The binding site on this HTH cro/C1-type domain-containing protein from Pseudomonadota is largely nonpolar. Small alanines and a glycine lie among bulkier aliphatic and aromatic side chains, with a few polar groups between them. A binder must cover this uneven surface of helices and loops while keeping its own fold, and the starting design is an 86-residue helical minibinder. All structures and shifts in binding described here are computed predictions, and none has been checked by experiment.

Target sequence: MTAKSKFKSPAFEAIHSAASGLFSVDAIPQETMRNFDKACLNNVDDLQPIEIKALREKLNVSQPVFASYLNTSVSTVQKWESGVKRPSGLALKLLTVVRKHGLKVLV

Starting design: MTLQEALQLLVPIAQDSDPKKEAKLAAEALVEIYPDYAEEIRKAIKLFVKGRRTKDPKKRQKRFGKALKSLLEVFVEHEEEAAAAQ

Folding the sequences together gives this model.
Amino acid sequence: MTAKSKFKSPAFEAIHSAASGLFSVDAIPQETMRNFDKACLNNVDDLQPIEIKALREKLNVSQPVFASYLNTSVSTVQKWESGVKRPSGLALKLLTVVRKHGLKVLV
Amino acid sequence: MTLQEALQLLVPIAQDSDPKKEAKLAAEALVEIYPDYAEEIRKAIKLFVKGRRTKDPKKRQKRFGKALKSLLEVFVEHEEEAAAAQ
Repeated sequence: MTAKSKFKSPAFEAIHSAASGLFSVDAIPQETMRNFDKACLNNVDDLQPIEIKALREKLNVSQPVFASYLNTSVSTVQKWESGVKRPSGLALKLLTVVRKHGLKVLV
Repeated sequence: MTLQEALQLLVPIAQDSDPKKEAKLAAEALVEIYPDYAEEIRKAIKLFVKGRRTKDPKKRQKRFGKALKSLLEVFVEHEEEAAAAQ
């Protein structure tokens, strides 16, 4: 129908919409909203721009240092944090690993 | 009422001082769409109303999330059964 639905089915689209509404009024936390993203979407974006920035700040590193650990450019990190560009599949996996284990896993 | 309209009622349930009408309407609509899951649906809606009445913000969010997850599981199970019947 809408030919390329990003959702797994119309039922998953409907409950994802309700979850989004509940998130917008602070009825559910961001972690729960992300779980519905994973459950309902065909192409899951595990990290949003704000989450990437928060991860970097939690790790207490600058954008250039973060880029160095991830073997990418400062410009790429800036674009991720502003939402201009999304991490690629490989970069997304690295960010997920760093979120779980910290930067030491990359050295 | 469509599935999307029924599930959208969860938003005003989370915000209203007296969510009983929205909860009844949502439960009735969802049960009509998924009659084989009526008990699960009513239990999830009751948990959602319990969440609205919960004063502790952390428990309230947890109850809303659990209720919503229970509804998701109904949809997953229903679609798996439909696929298996093919």

The binder meets the site mainly through helices 1 and 4. Each variant is built on the running best, initially the starting design, and compared with it. Target residues are labelled as such, and all others belong to the binder.

## Variant 1

Y34F/L71V/V76W ranks far worse. Y34, in a loop, and L71, on helix 4, graze target A11 and I15 respectively, and neither replacement keeps a steady contact. W76 lies against target F12 as the valine does, but E79 loses its packing there. The large indole may crowd its neighbour, although the three changes cannot be separated.

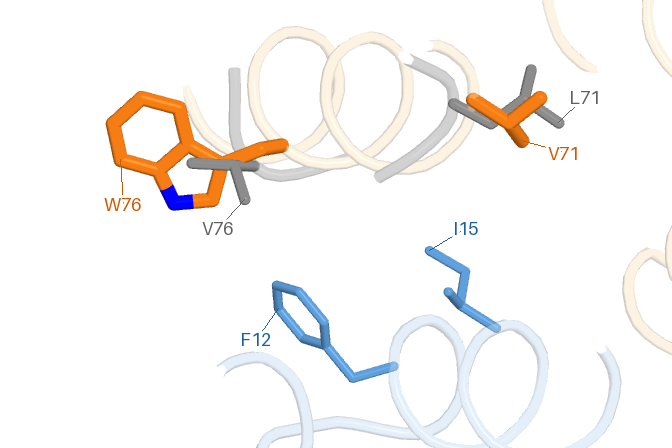
V76W and L71V are shown near target F12 and I15, with old side chains gray, new ones orange and target residues blue. The close-ups each come from a single predicted structure, whose polar contacts are dashed; the text follows the consensus of the predictions, so the two can differ.

## Variant 2

Q4H leaves the ranking about the same. At this helix 1 position, both glutamine and histidine only brush target A14 and S17, so one polar side chain appears to substitute for another at little cost. The change is not kept.

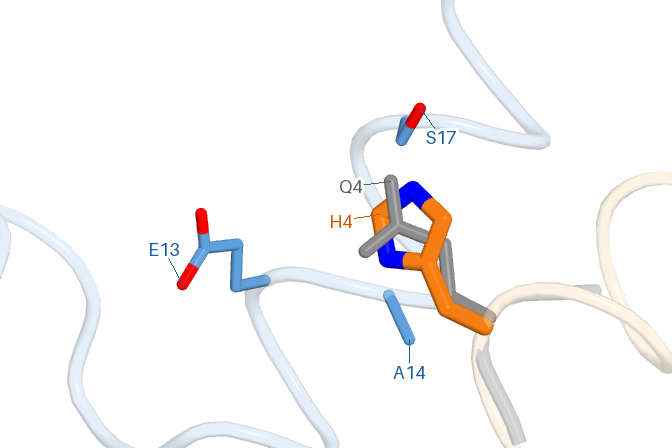
Q4H is shown with target E13, A14 and S17.

## Variant 3

L10E is predicted to bind far worse. L10 on helix 1 makes only marginal contact with target L22, yet with glutamate the binder cannot be placed reliably on the target. A charge here may disturb the binder's own packing or sit poorly beside a nonpolar surface.

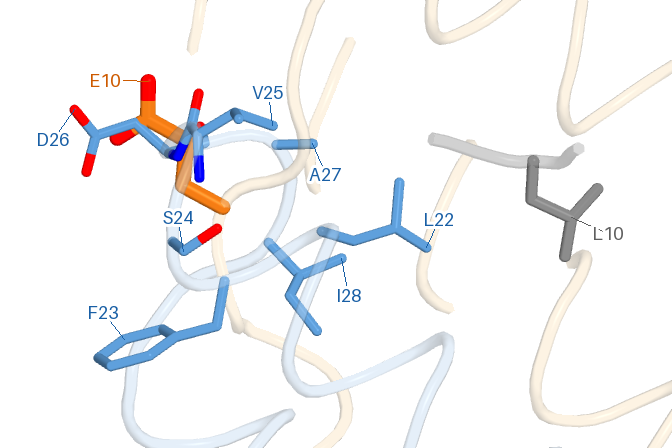
L10E is overlaid on the earlier design's pose, beside target residues L22 to I28.

## Variant 4

With Q15L/F64Y/V74I, the ranking holds about level. L15 on helix 1 retains the contact with target V25, Y64 on helix 4 retains that with target A27, and position 74 has no lasting contact in either form. Nearby, L68 trades target I15 for target I28. The set, which preserves an aromatic ring at 64, seems tolerated but is not carried forward.

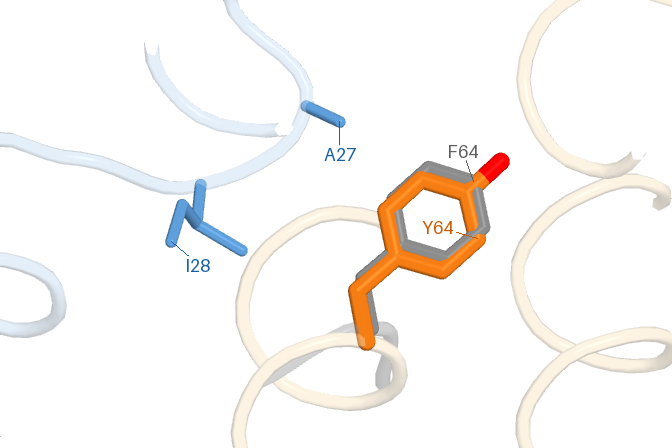
F64Y is shown with target A27 and I28.

## Variant 5

The modelled interface deteriorates sharply with G65I/L71F/L72I. In the running best, G65 skims target I28 and T32, L71 skims target I15, and L72 nestles against target F12, I15 and F36. The variant has no dependable bound arrangement. Added bulk and β-branching may keep helix 4 from seating, but no single change can be blamed.

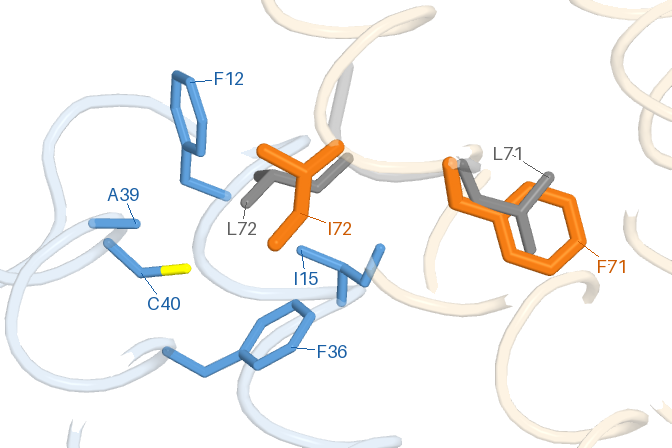
L72I and L71F are overlaid on the earlier pose, near target F12, I15 and F36.

## Variant 6

F64I ranks worse. Isoleucine keeps the contact with target A27 and adds target I28. Elsewhere, Q4 gains target A14 and L72 gains target A39, while F75 loses target A11. The extra contacts bring no predicted benefit. Together with the tolerated tyrosine in variant 4, this suggests that a flat ring suits this target loop better than a branched chain.

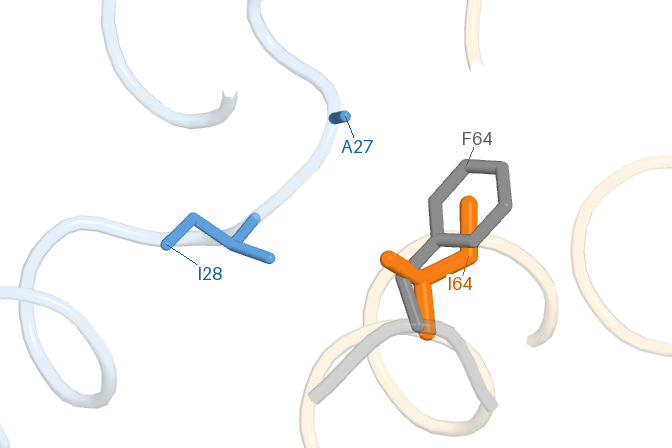
F64I is shown beside target A27 and I28.

## Variant 7

K69R is predicted to bind about as well as the running best and is not retained. Both side chains reach from helix 4 to make only glancing contact with target F36, and the positive charge is preserved.

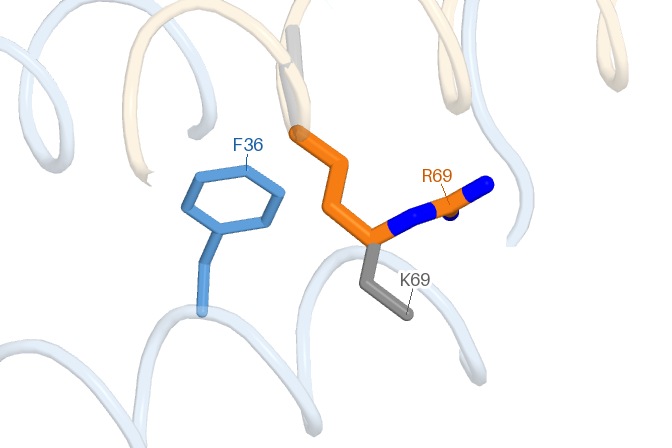
K69R is shown with target F36.

## Variant 8

Q4L/F64L/G65W ranks far worse. The changes remove a polar group near target S17, replace the ring against target A27, and put an indole where glycine approaches target I28 and T32. No reliable complex emerges, so crowding near the target loop is only a possible explanation.

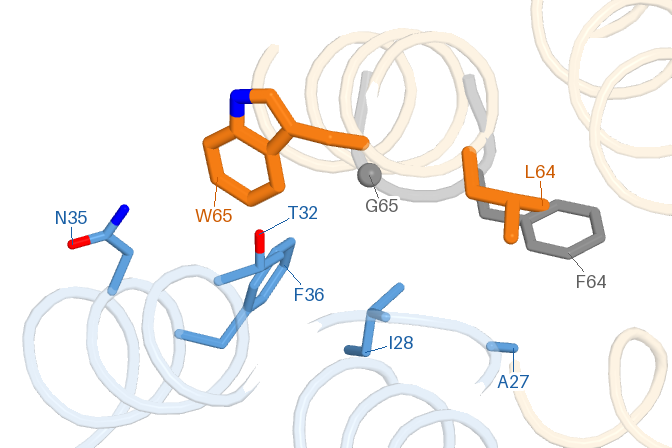
F64L and G65W are overlaid on the earlier pose, near target A27, I28, T32 and F36.

## Variant 9

L68Y is predicted to bind far worse. L68 on helix 4 sits among target I15, A19, L22 and F36. Tyrosine keeps these neighbours, adds target A18 and forms a hydrogen bond to the backbone of target I15. However, Q61 loses target I28, L72 loses target F12 and F75 loses target A11, despite gains by Q4 at target A14 and L72 at target A39. The larger, more polar residue probably fits only by shifting the surrounding interface.

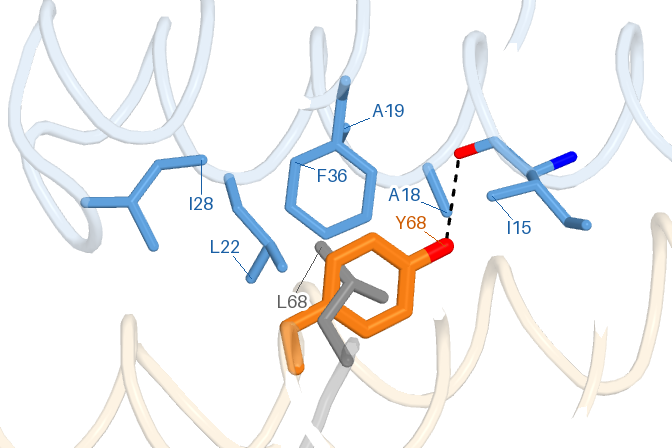
L68Y is shown among target I15, A18, A19, L22, I28 and F36.

## Variant 10

With L68D, the modelled interface deteriorates severely. The leucine's contacts with target I15, A19, L22 and F36 give way to an uncertain placement of the whole binder. Aspartate is probably too short to fill this hydrophobic space, and its charge would be costly to bury.

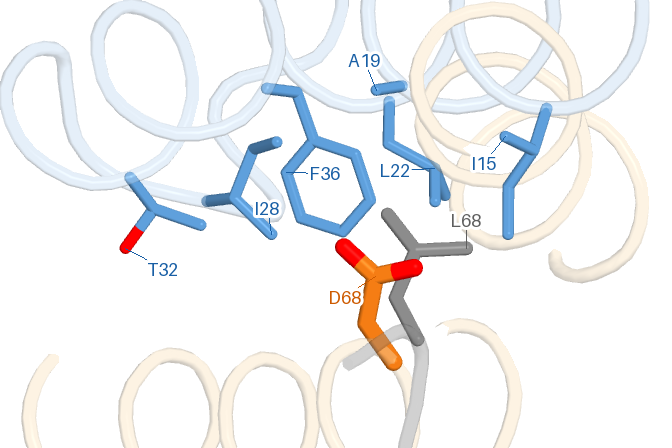
L68D is overlaid on the earlier pose, among target I15, A19, L22 and F36.

## Variant 11

F75I ranks better and becomes the running best. Phenylalanine at this helix 4 position rests on target A11 and I15. Isoleucine keeps both and also reaches target F12, while L72 gains target A39. The compact aliphatic side chain may let the helix settle more closely against this nonpolar patch.

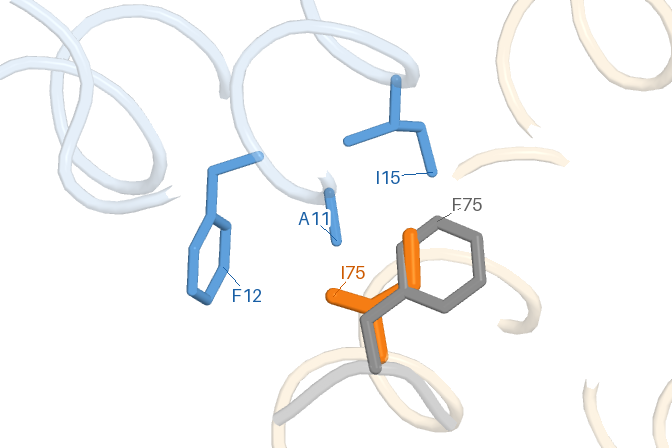
F75I is shown with target A11, F12 and I15.

## Variant 12

K69Y makes little difference to the ranking and is not kept. Whereas lysine scarcely reaches target F36, tyrosine lies against target T32, N35 and F36 and hydrogen-bonds to target N35. The contacts do not explain why this brings no gain.

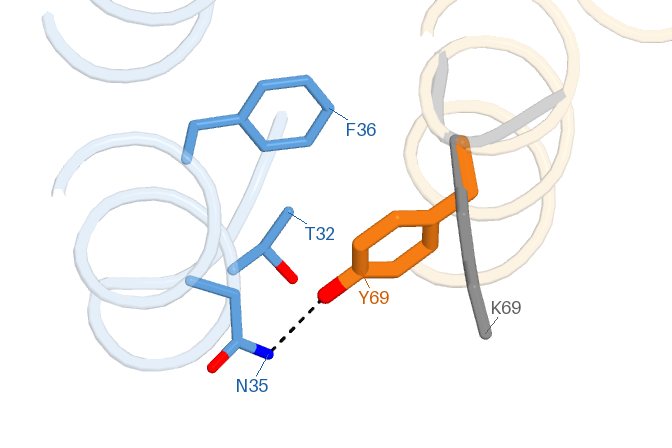
K69Y is shown with target T32, N35 and F36.

## Variant 13

Predicted binding is far worse for V11Y/Q61M/F64S. V11 on helix 1 fits against target G21 and L22. On helix 4, Q61 hydrogen-bonds to the backbone of target D26 and lies along target A27, I28 and P29, while F64 covers target A27. The variant yields no trustworthy pose. Tyrosine adds bulk, methionine cannot donate that hydrogen bond and serine removes the ring, and any of these could contribute.

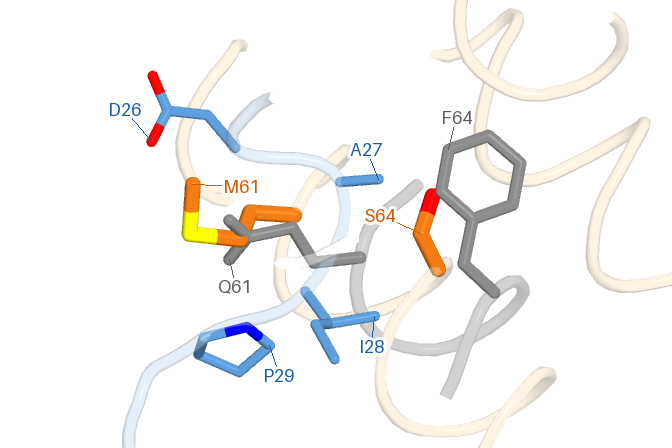
Q61M and F64S are overlaid on the earlier pose, beside target D26, A27, I28 and P29.

## Variant 14

Q4H, now on the design carrying F75I, again ranks about the same. This time histidine turns the glutamine's faint contacts into packing against target A14 and a hydrogen bond to target S17. These interactions appear to add little, and the running best is unchanged.

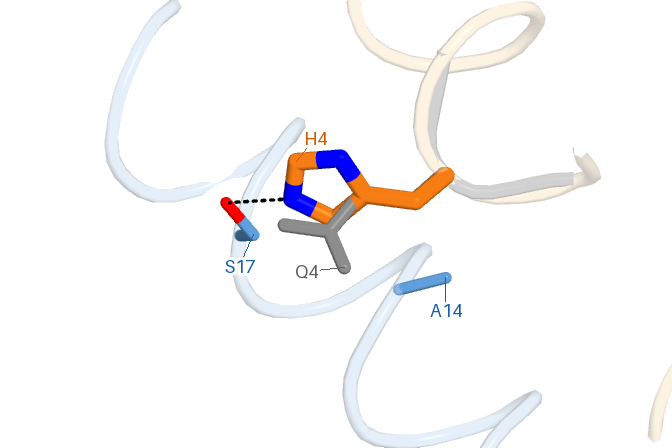
Q4H is shown beside target A14 and S17.

## Variant 15

The modelled interface improves with Q4H/K21R/F48M, and all three changes join F75I in the running best. H4, like the glutamine, only brushes target A14 and S17. Position 21 on helix 2 has no steady target contact before or after, and M48 on helix 3 touches target L22 more lightly than the phenylalanine does. These contacts do not account for the gain. Since Q4H alone is neutral, the other changes or their combination probably matter, perhaps through the binder's own structure.

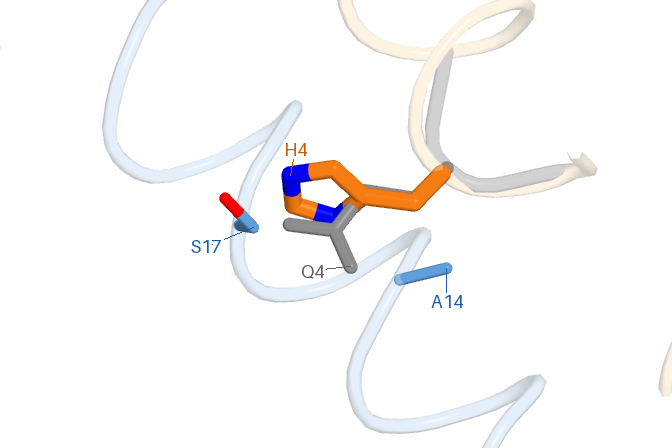
The Q4H change in this variant is shown with target A14 and S17.

## Variant 16

G65W ranks worse. Glycine lightly touches target I28 and T32, whereas tryptophan presses on target T32 alone. The absence of a side chain may allow a close approach of helix 4, which also fits variants 5 and 8, where bulk at 65 accompanies other changes.

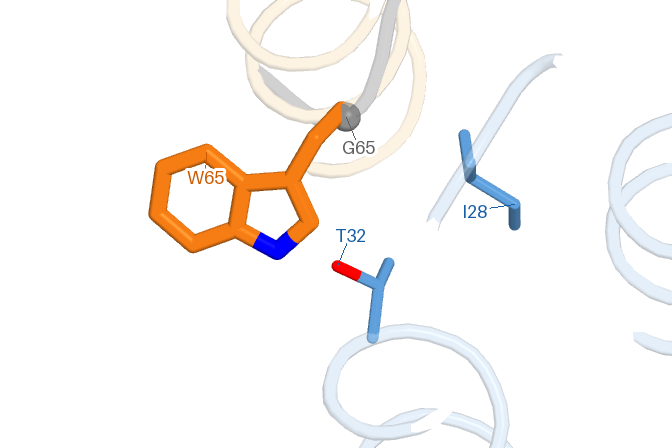
G65W is shown with target I28 and T32.

## Variant 17

V11Y/Q61Y/L72I is predicted to bind far worse. It alters V11 against target G21 and L22, Q61 along the target loop from D26 to P29, and L72 against target F12, I15, F36 and A39. No bound position can be assigned with confidence. V11Y and L72I each appear in another poorly ranked variant, but neither is tested alone.

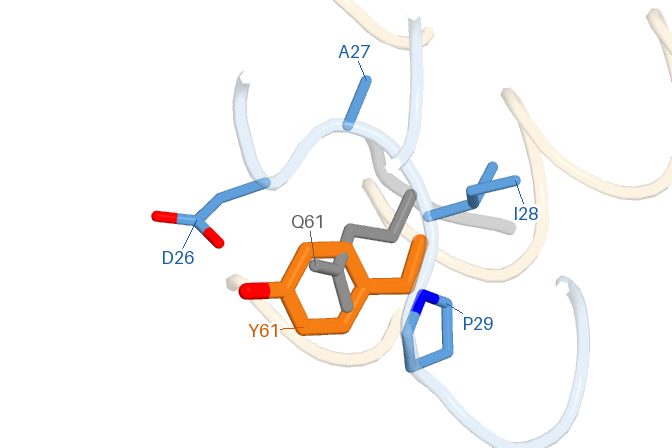
Q61Y is overlaid on the earlier pose, beside target D26, A27, I28 and P29.

## Variant 18

The modelled interface deteriorates with L3V/I75S/V76I. L3 on helix 1 covers target A11 and A14, but valine only grazes target A14. S75 keeps just faint contact with target A11 and I15, while I76 still meets target F12. V11 and L68 both lose target L22, gaining target V25 and A18 respectively, and E79 shifts from target F12 to target A11. The shorter side chains at 3 and 75 plausibly leave this patch underfilled, although neither is isolated.

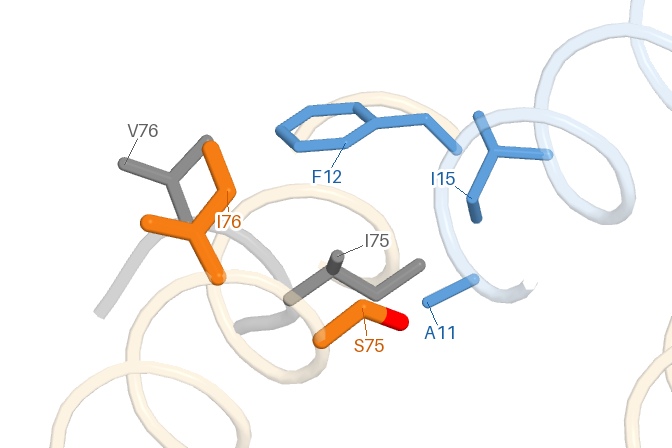
I75S and V76I are shown with target A11, F12 and I15.

## The final design

The best design overall is variant 15, which carries Q4H/K21R/F48M/F75I. It ranks far better than the starting design, and its interface is predicted with confidence.

Final sequence: MTLHEALQLLVPIAQDSDPKREAKLAAEALVEIYPDYAEEIRKAIKLMVKGRRTKDPKKRQKRFGKALKSLLEVIVEHEEEAAAAQ

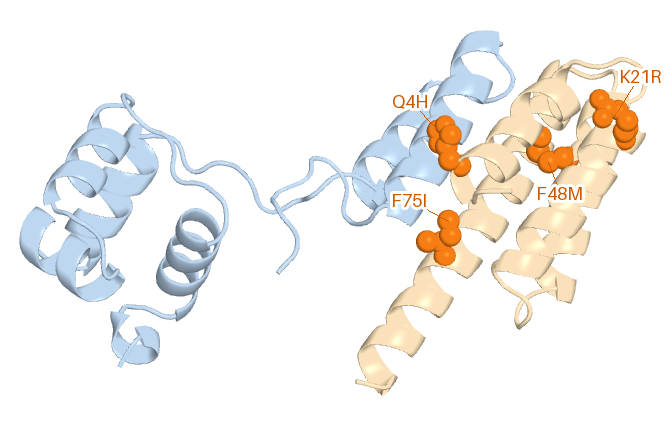
The final complex is shown with the target pale blue, the binder pale orange and the side chains changed by Q4H/K21R/F48M/F75I as orange spheres.

## What the target wants from a binder

The predictions favor medium-sized aliphatic side chains along helix 4. L68 sits among target I15, A19, L22 and F36, while L72, I75 and V76 gather around target F12. Single changes support leucine over tyrosine or aspartate at 68, isoleucine over phenylalanine at 75, phenylalanine over isoleucine at 64, and glycine over tryptophan at 65.

On helix 1, L3, L7 and V11 extend the nonpolar face, and Q15 meets target V25. Modelled hydrogen bonds join Q8 to target S17, Q61 to the backbone of target D26, and E79 to target S9, although their individual value is untested. Positions 4 and 69 accept the single changes tried, with no predicted gain even when contacts increase.

The predictions disfavor a negative charge at 10 or 68 and large rings at 65 or 68. Less certainly, because the evidence comes from combined changes, they also disfavor enlarging 11 or 76, replacing Q61 or L72, and shortening the side chains of L3 and I75.